# An antibody Fv against a VRR-NUC domain protein

A lysine stands out in the C-terminal loop of this target, a VRR-NUC domain-containing protein from Treponema primitia, offering a positive charge beside nonpolar neighbours and a helical surface.

Target sequence: MSNTPESKVLRACLKFLEDMGFYAWRNGVGAIQIRPGQFYRFGKPGSSDILGVLPGGKVLAVECKADKGRLSDIQKEFLKAVESLGGVVVVARSTKDIEKILCERGYLKTGILNFGE

Starting antibody: VH: EVQLQESGPSLVKPSQTLSLTCSVTGDSVTSNSWSWIRKFPGNKLEYMGYIDKSGSTYYHPSLKSRISITRDTSKNQHYLQLSSVTTEDTATYYCANESGEYWGEGTLVTVSA VL: DIVLTQSPATLSVTPGDSVSLSCRASQSVNNYLHWYQQKSHESPRLLIKYAKVLVSGIPSRFSGSGSGTDFTLSINSVETEDFGMYFCQQIDSLPPTFGGGTKLEIK

HC and LC denote the antibody's heavy and light chains, each numbered sequentially. Initially, LC CDR-L1 and CDR-L2 meet the target's helices, while CDR-L3 and HC engage its loop from Lys109 to Leu113. All structures and changes in binding are computational predictions, unconfirmed by measurement.

## 1. LC position 92

With lysine in place of LC Asp92, in CDR-L3, computed binding goes down. The aspartate forms a salt bridge and a backbone hydrogen bond with target Lys109. The new design cannot be placed reliably, though repulsion between the lysines is plausible.

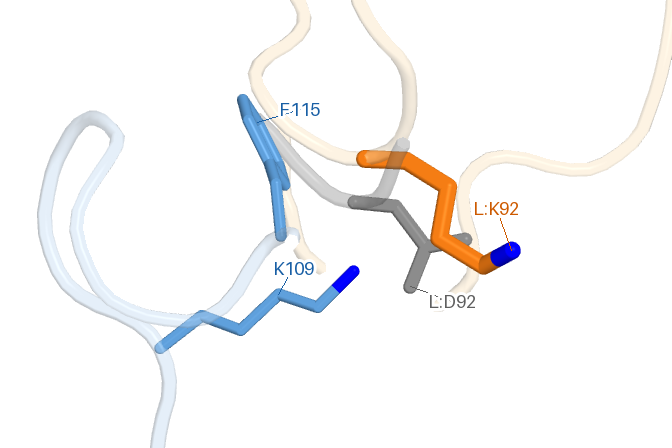
Lysine in place of LC Asp92 near target Lys109 and Phe115, with the old side chain gray, the new orange and target residues blue. Here and below, any dashes link polar atoms that lie close in one sampled model; the description keeps to bonds found in a majority of the models.

## 2. LC position 92

Glycine in place of LC Asp92 weakens the modelled interaction. The backbone hydrogen bond to target Lys109 survives, but the salt bridge disappears, suggesting that the negative charge helps in this pose.

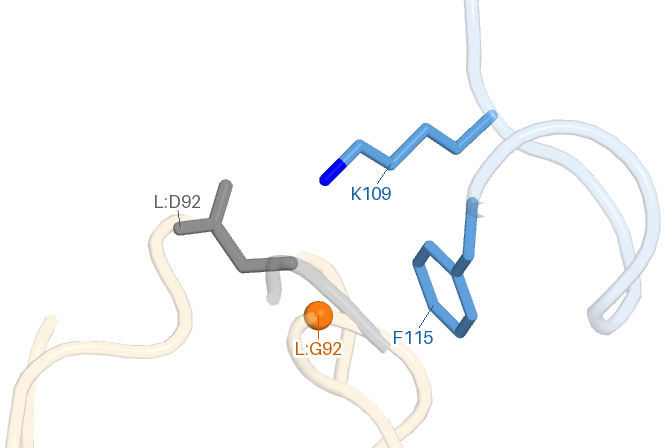
Glycine in place of LC Asp92, with target Lys109 and Phe115.

## 3. LC position 49

The modelled interface deteriorates with arginine in place of LC Lys49. This framework lysine lies against target Glu99 and forms a salt bridge with it. Arginine's pose is uncertain, but positive charge alone appears insufficient.

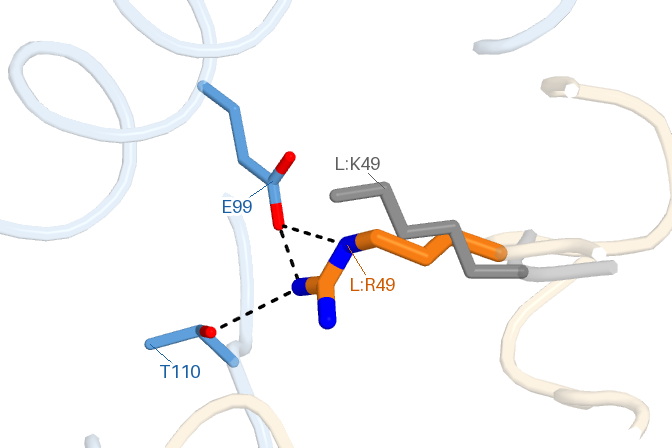
Arginine in place of LC Lys49, with target Glu99 and Thr110.

## 4. HC positions 53 and 98

This design has tyrosine in place of HC Lys53 and glycine in place of HC Glu98. Computed binding goes down. In CDR-H2, the lysine grazes target Glu104, whereas tyrosine finds no lasting partner. In CDR-H3, the glutamate rests against target Thr110 and Leu113, while glycine only skims the loop. Lost packing may matter, but the swaps' effects cannot be separated.

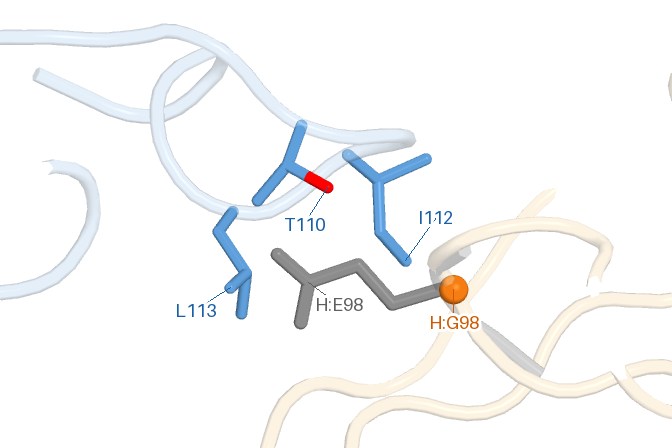
Glycine in place of HC Glu98, with target Thr110, Ile112 and Leu113.

## 5. LC position 92

Glutamate in place of LC Asp92 leaves computed binding essentially unchanged. Both the salt bridge and the backbone hydrogen bond to target Lys109 persist, so charge seems more important here than length. The starting antibody remains the best design so far.

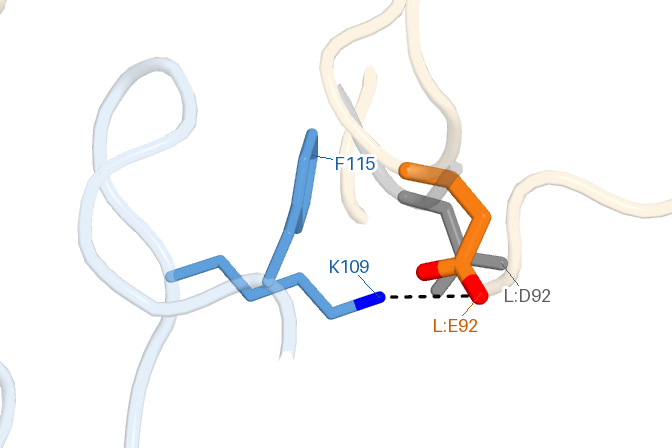
Glutamate in place of LC Asp92, with target Lys109 and Phe115.

## 6. HC position 52 and LC position 31

With serine in place of HC Asp52 and isoleucine in place of LC Asn31, the modelled interface improves. The CDR-H2 aspartate has no stable target contact; serine brushes target Glu117. In CDR-L1, isoleucine gives up asparagine's hydrogen bond to the target Asp19 backbone but stays against target Met20. LC Tyr50 and Ile91 gain contact with target Lys109, while Tyr50 leaves target Phe16.

A nonpolar partner may suit the methionine, and removing an acid near Glu117 may ease repulsion, but neither swap is isolated. Both carry forward.

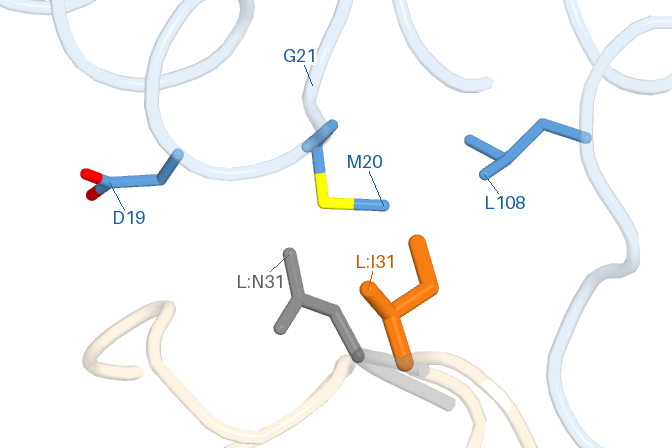
Isoleucine in place of LC Asn31, with target Asp19, Met20 and Leu108.

## 7. LC position 50

Leucine in place of LC Tyr50, in CDR-L2, makes the modelled interaction much stronger. Tyrosine contacts target Met20, Glu99, Leu108 and Lys109, hydrogen-bonding to Glu99 and the Lys109 backbone. Leucine touches just target Met20 and Thr110, and the pose shifts.

HC Glu98 trades target Thr110 for Gly111 and gains hydrogen bonds to the target backbone at Ile112 and Leu113. HC Tyr47 leaves target Ile112, and LC Asp92 loses its salt bridge. The smaller side chain probably lets the loop settle more favorably against HC. This becomes the best design so far.

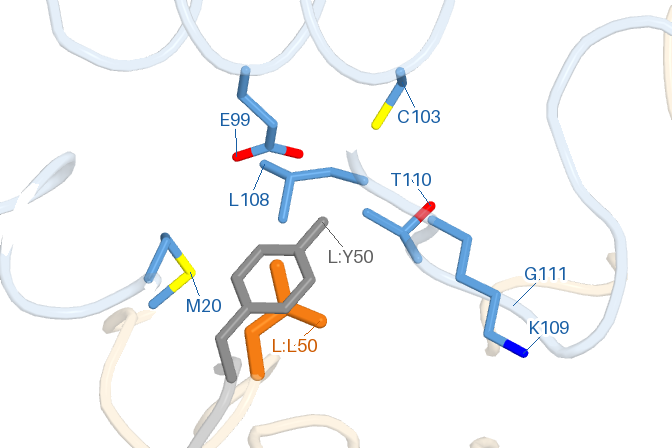
Leucine in place of LC Tyr50, with target Met20, Glu99, Leu108, Lys109 and Thr110.

## 8. LC positions 49 and 96

Computed binding goes down sharply with phenylalanine in place of LC Lys49 and lysine in place of LC Pro96. Phenylalanine cannot reproduce the salt bridge to target Glu99, and lysine puts a charge where the CDR-L3 proline meets nonpolar target Ile112. Either could be costly; no dependable pose emerges.

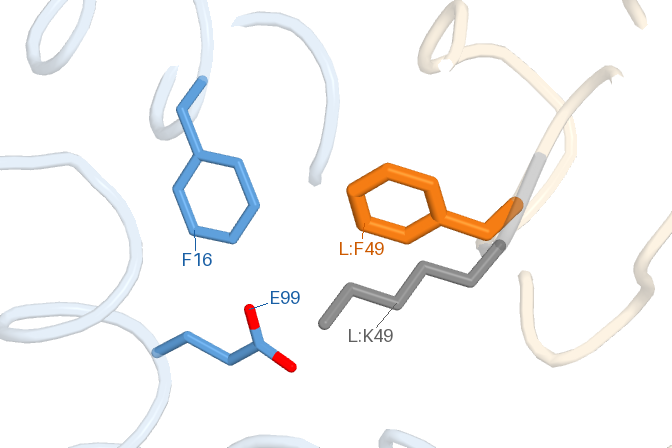
Phenylalanine in place of LC Lys49, with target Phe16 and Glu99.

## 9. LC position 32

With tryptophan in place of LC Tyr32, in CDR-L1, the modelled interface deteriorates greatly. The larger ring keeps tyrosine's contact with target Lys109 and adds Leu108, but the salt bridge between LC Lys52 and target Asp19 is lost. The extra bulk may disturb the neighbouring fit.

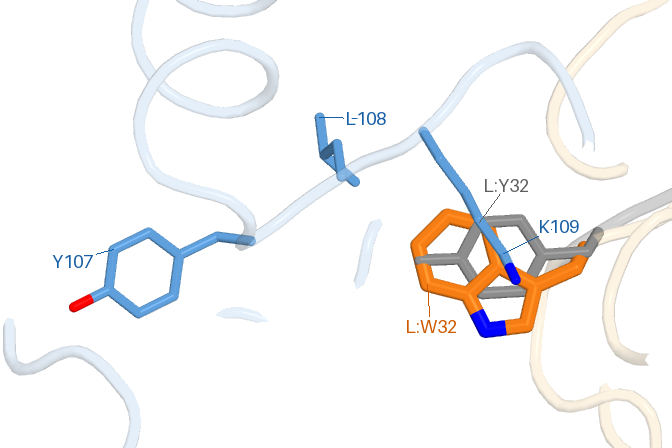
Tryptophan in place of LC Tyr32, with target Tyr107, Leu108 and Lys109.

## 10. LC positions 91 and 94

Two CDR-L3 swaps, leucine in place of LC Ile91 and phenylalanine in place of LC Leu94, make the modelled interaction far weaker. Isoleucine lies along target Lys109 to Gly111, with a backbone hydrogen bond to Lys109; leucine makes only glancing contacts. Position 94 exchanges target Ile112 for Phe115.

HC gains contacts with target Ile112, Gly116 and Glu117 but loses others with Thr110 and Leu113, and LC His34 loses its hydrogen bond to the Thr110 backbone. The loop seems less well seated, though neither swap can be blamed alone.

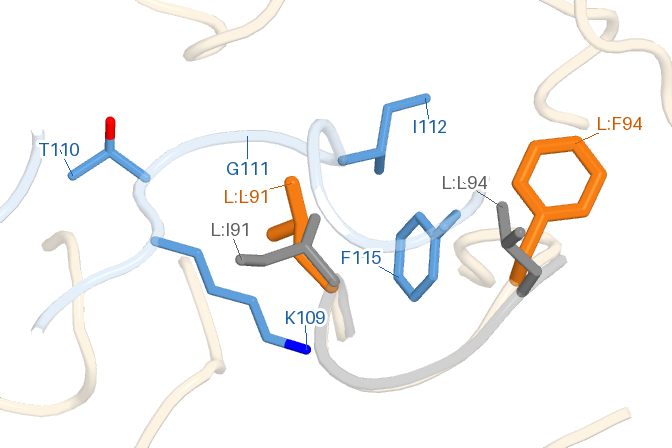
Leucine in place of LC Ile91 and phenylalanine in place of LC Leu94, with target Lys109 to Ile112 and Phe115.

## 11. HC position 33

Arginine in place of HC Ser33, in CDR-H1, brings computed binding down. Serine only grazes target Leu113 and Glu117; arginine rests against the former and makes a salt bridge with the latter. However, HC Ser99 leaves target Thr110 and LC Lys52 loses its salt bridge to target Asp19, losses that may outweigh the gains.

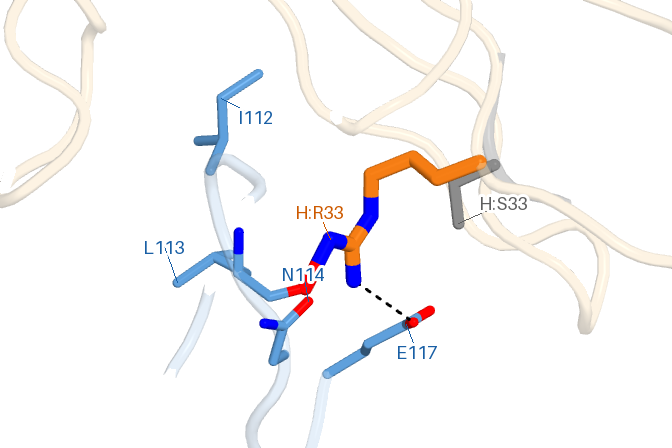
Arginine in place of HC Ser33, with target Leu113 and Glu117.

## 12. LC position 94

The modelled interaction gets weaker with glycine in place of LC Leu94. Contact with target Ile112 gives way to a faint touch on Phe115. HC Glu98 also loses its hydrogen bond to the target Leu113 backbone, and HC Ser99 leaves target Thr110. Leucine probably helps hold the loop in position.

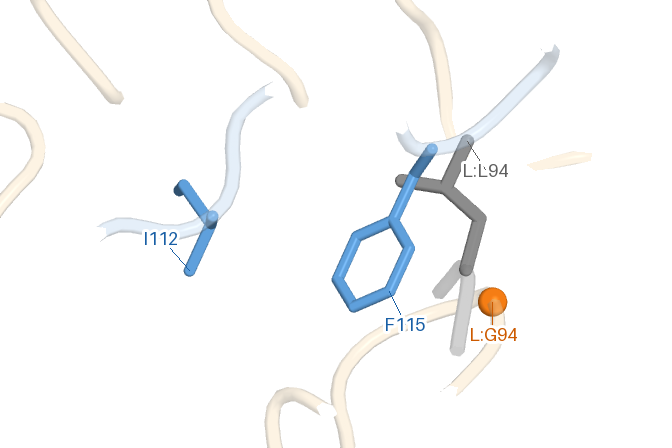
Glycine in place of LC Leu94, with target Ile112 and Phe115.

## 13. LC position 32

With isoleucine in place of LC Tyr32, computed binding goes down steeply. The ring that lies against target Lys109 is gone, and the new pose is unreliable. Together with the tryptophan design, this suggests a need for tyrosine's particular size and shape.

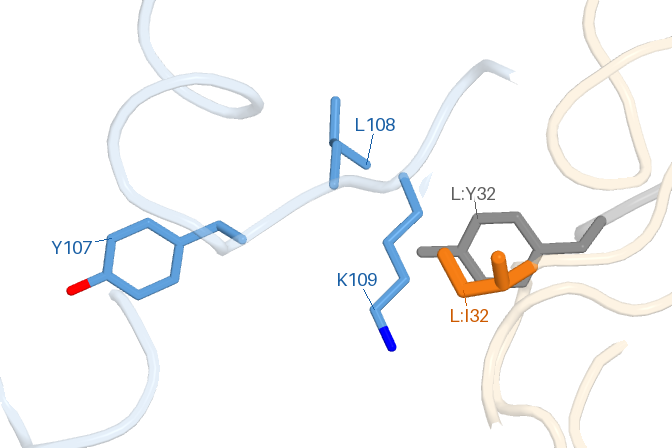
Isoleucine in place of LC Tyr32, with target Tyr107, Leu108 and Lys109.

## 14. LC position 31

Methionine in place of LC Ile31 weakens the modelled interaction. Both side chains lie against target Met20, so the contacts do not explain the difference.

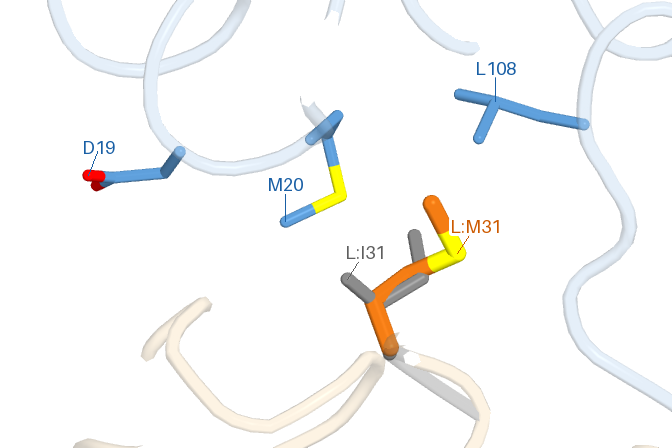
Methionine in place of LC Ile31, with target Asp19, Met20 and Leu108.

## 15. HC position 53 and LC position 52

Given tyrosine in place of HC Lys53 and asparagine in place of LC Lys52, the modelled interface deteriorates severely. HC Lys53 by now shares a backbone hydrogen bond with target Glu117, and LC Lys52, in CDR-L2, forms a salt bridge with target Asp19. Both swaps remove positive charge near an acid, a possible cause, but the pose is uncertain and their effects inseparable.

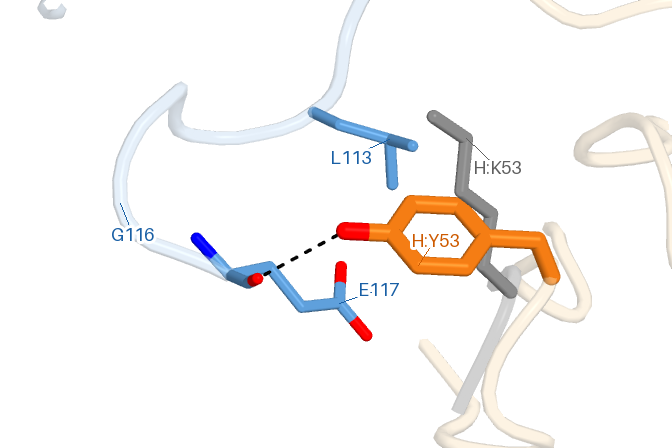
Tyrosine in place of HC Lys53, with target Leu113, Gly116 and Glu117.

## 16. LC position 31

Computed binding goes down with threonine in place of LC Ile31. Isoleucine sits against target Met20, whereas the smaller, more polar threonine scarcely reaches it or target Asp19. Considering methionine too, the position seems to favor a side chain that is both nonpolar and branched.

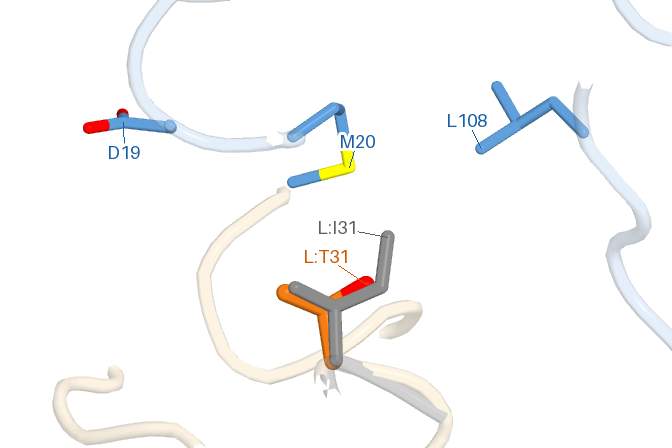
Threonine in place of LC Ile31, with target Asp19, Met20 and Leu108.

## 17. HC position 99

With aspartate in place of HC Ser99, in CDR-H3, the modelled interaction holds about level. Both residues touch target Thr110, and the added charge finds no salt-bridge partner. Serine stays.

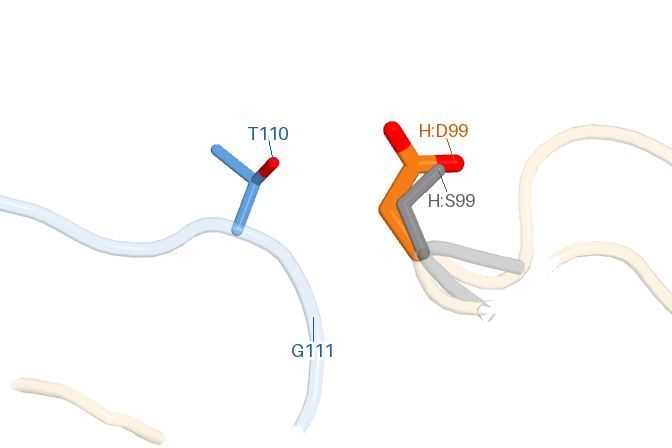
Aspartate in place of HC Ser99, with target Thr110 and Gly111.

## 18. HC position 98

Asparagine in place of HC Glu98 sends computed binding up. It keeps the hydrogen bonds to the target backbone at Ile112 and Leu113 and the contacts with Gly111 and Leu113, though it no longer presses against Ile112. HC Lys53 gains contact with target Gly116. A neutral amide may supply these bonds without the cost of burying a charge. The swap is retained.

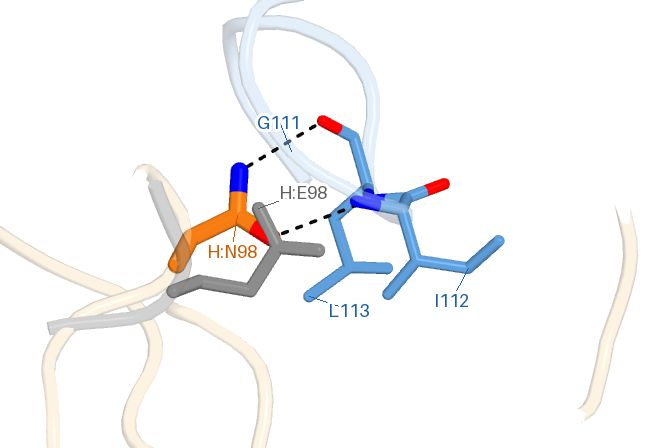
Asparagine in place of HC Glu98, with target Gly111, Ile112 and Leu113.

## What the target wants from a binder

The best design overall carries HC Ser52 and Asn98 with LC Ile31 and Leu50. Its predicted binding is far stronger than the starting antibody's, and its interface is modelled with confidence.

Final antibody: VH: EVQLQESGPSLVKPSQTLSLTCSVTGDSVTSNSWSWIRKFPGNKLEYMGYISKSGSTYYHPSLKSRISITRDTSKNQHYLQLSSVTTEDTATYYCANNSGEYWGEGTLVTVSA VL: DIVLTQSPATLSVTPGDSVSLSCRASQSVNIYLHWYQQKSHESPRLLIKLAKVLVSGIPSRFSGSGSGTDFTLSINSVETEDFGMYFCQQIDSLPPTFGGGTKLEIK

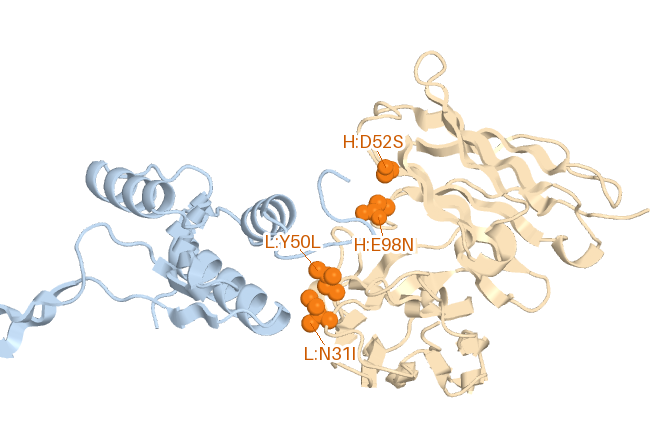
The final complex, with the target pale blue, the antibody pale orange and side chains differing from the start as orange spheres.

The predictions favor a close fit along the target loop from Lys109 to Leu113. HC position 98 suits a neutral amide that bonds to the loop's backbone. LC Tyr32 and Ile91 flank target Lys109, while LC Leu94, LC Pro96 and HC Tyr50 give target Ile112 nonpolar company. An acid at LC position 92 is favored in the starting pose, though only its backbone bond persists.

On the helices, the predictions favor branched aliphatic side chains at LC positions 31 and 50 against target Met20, and keeping lysines at LC positions 49 and 52 opposite target Glu99 and Asp19. They disfavor replacing LC Tyr32 with a larger ring or an aliphatic chain, stripping the side chain from LC Leu94, and adding contacts, as arginine does at HC position 33, at the expense of existing ones.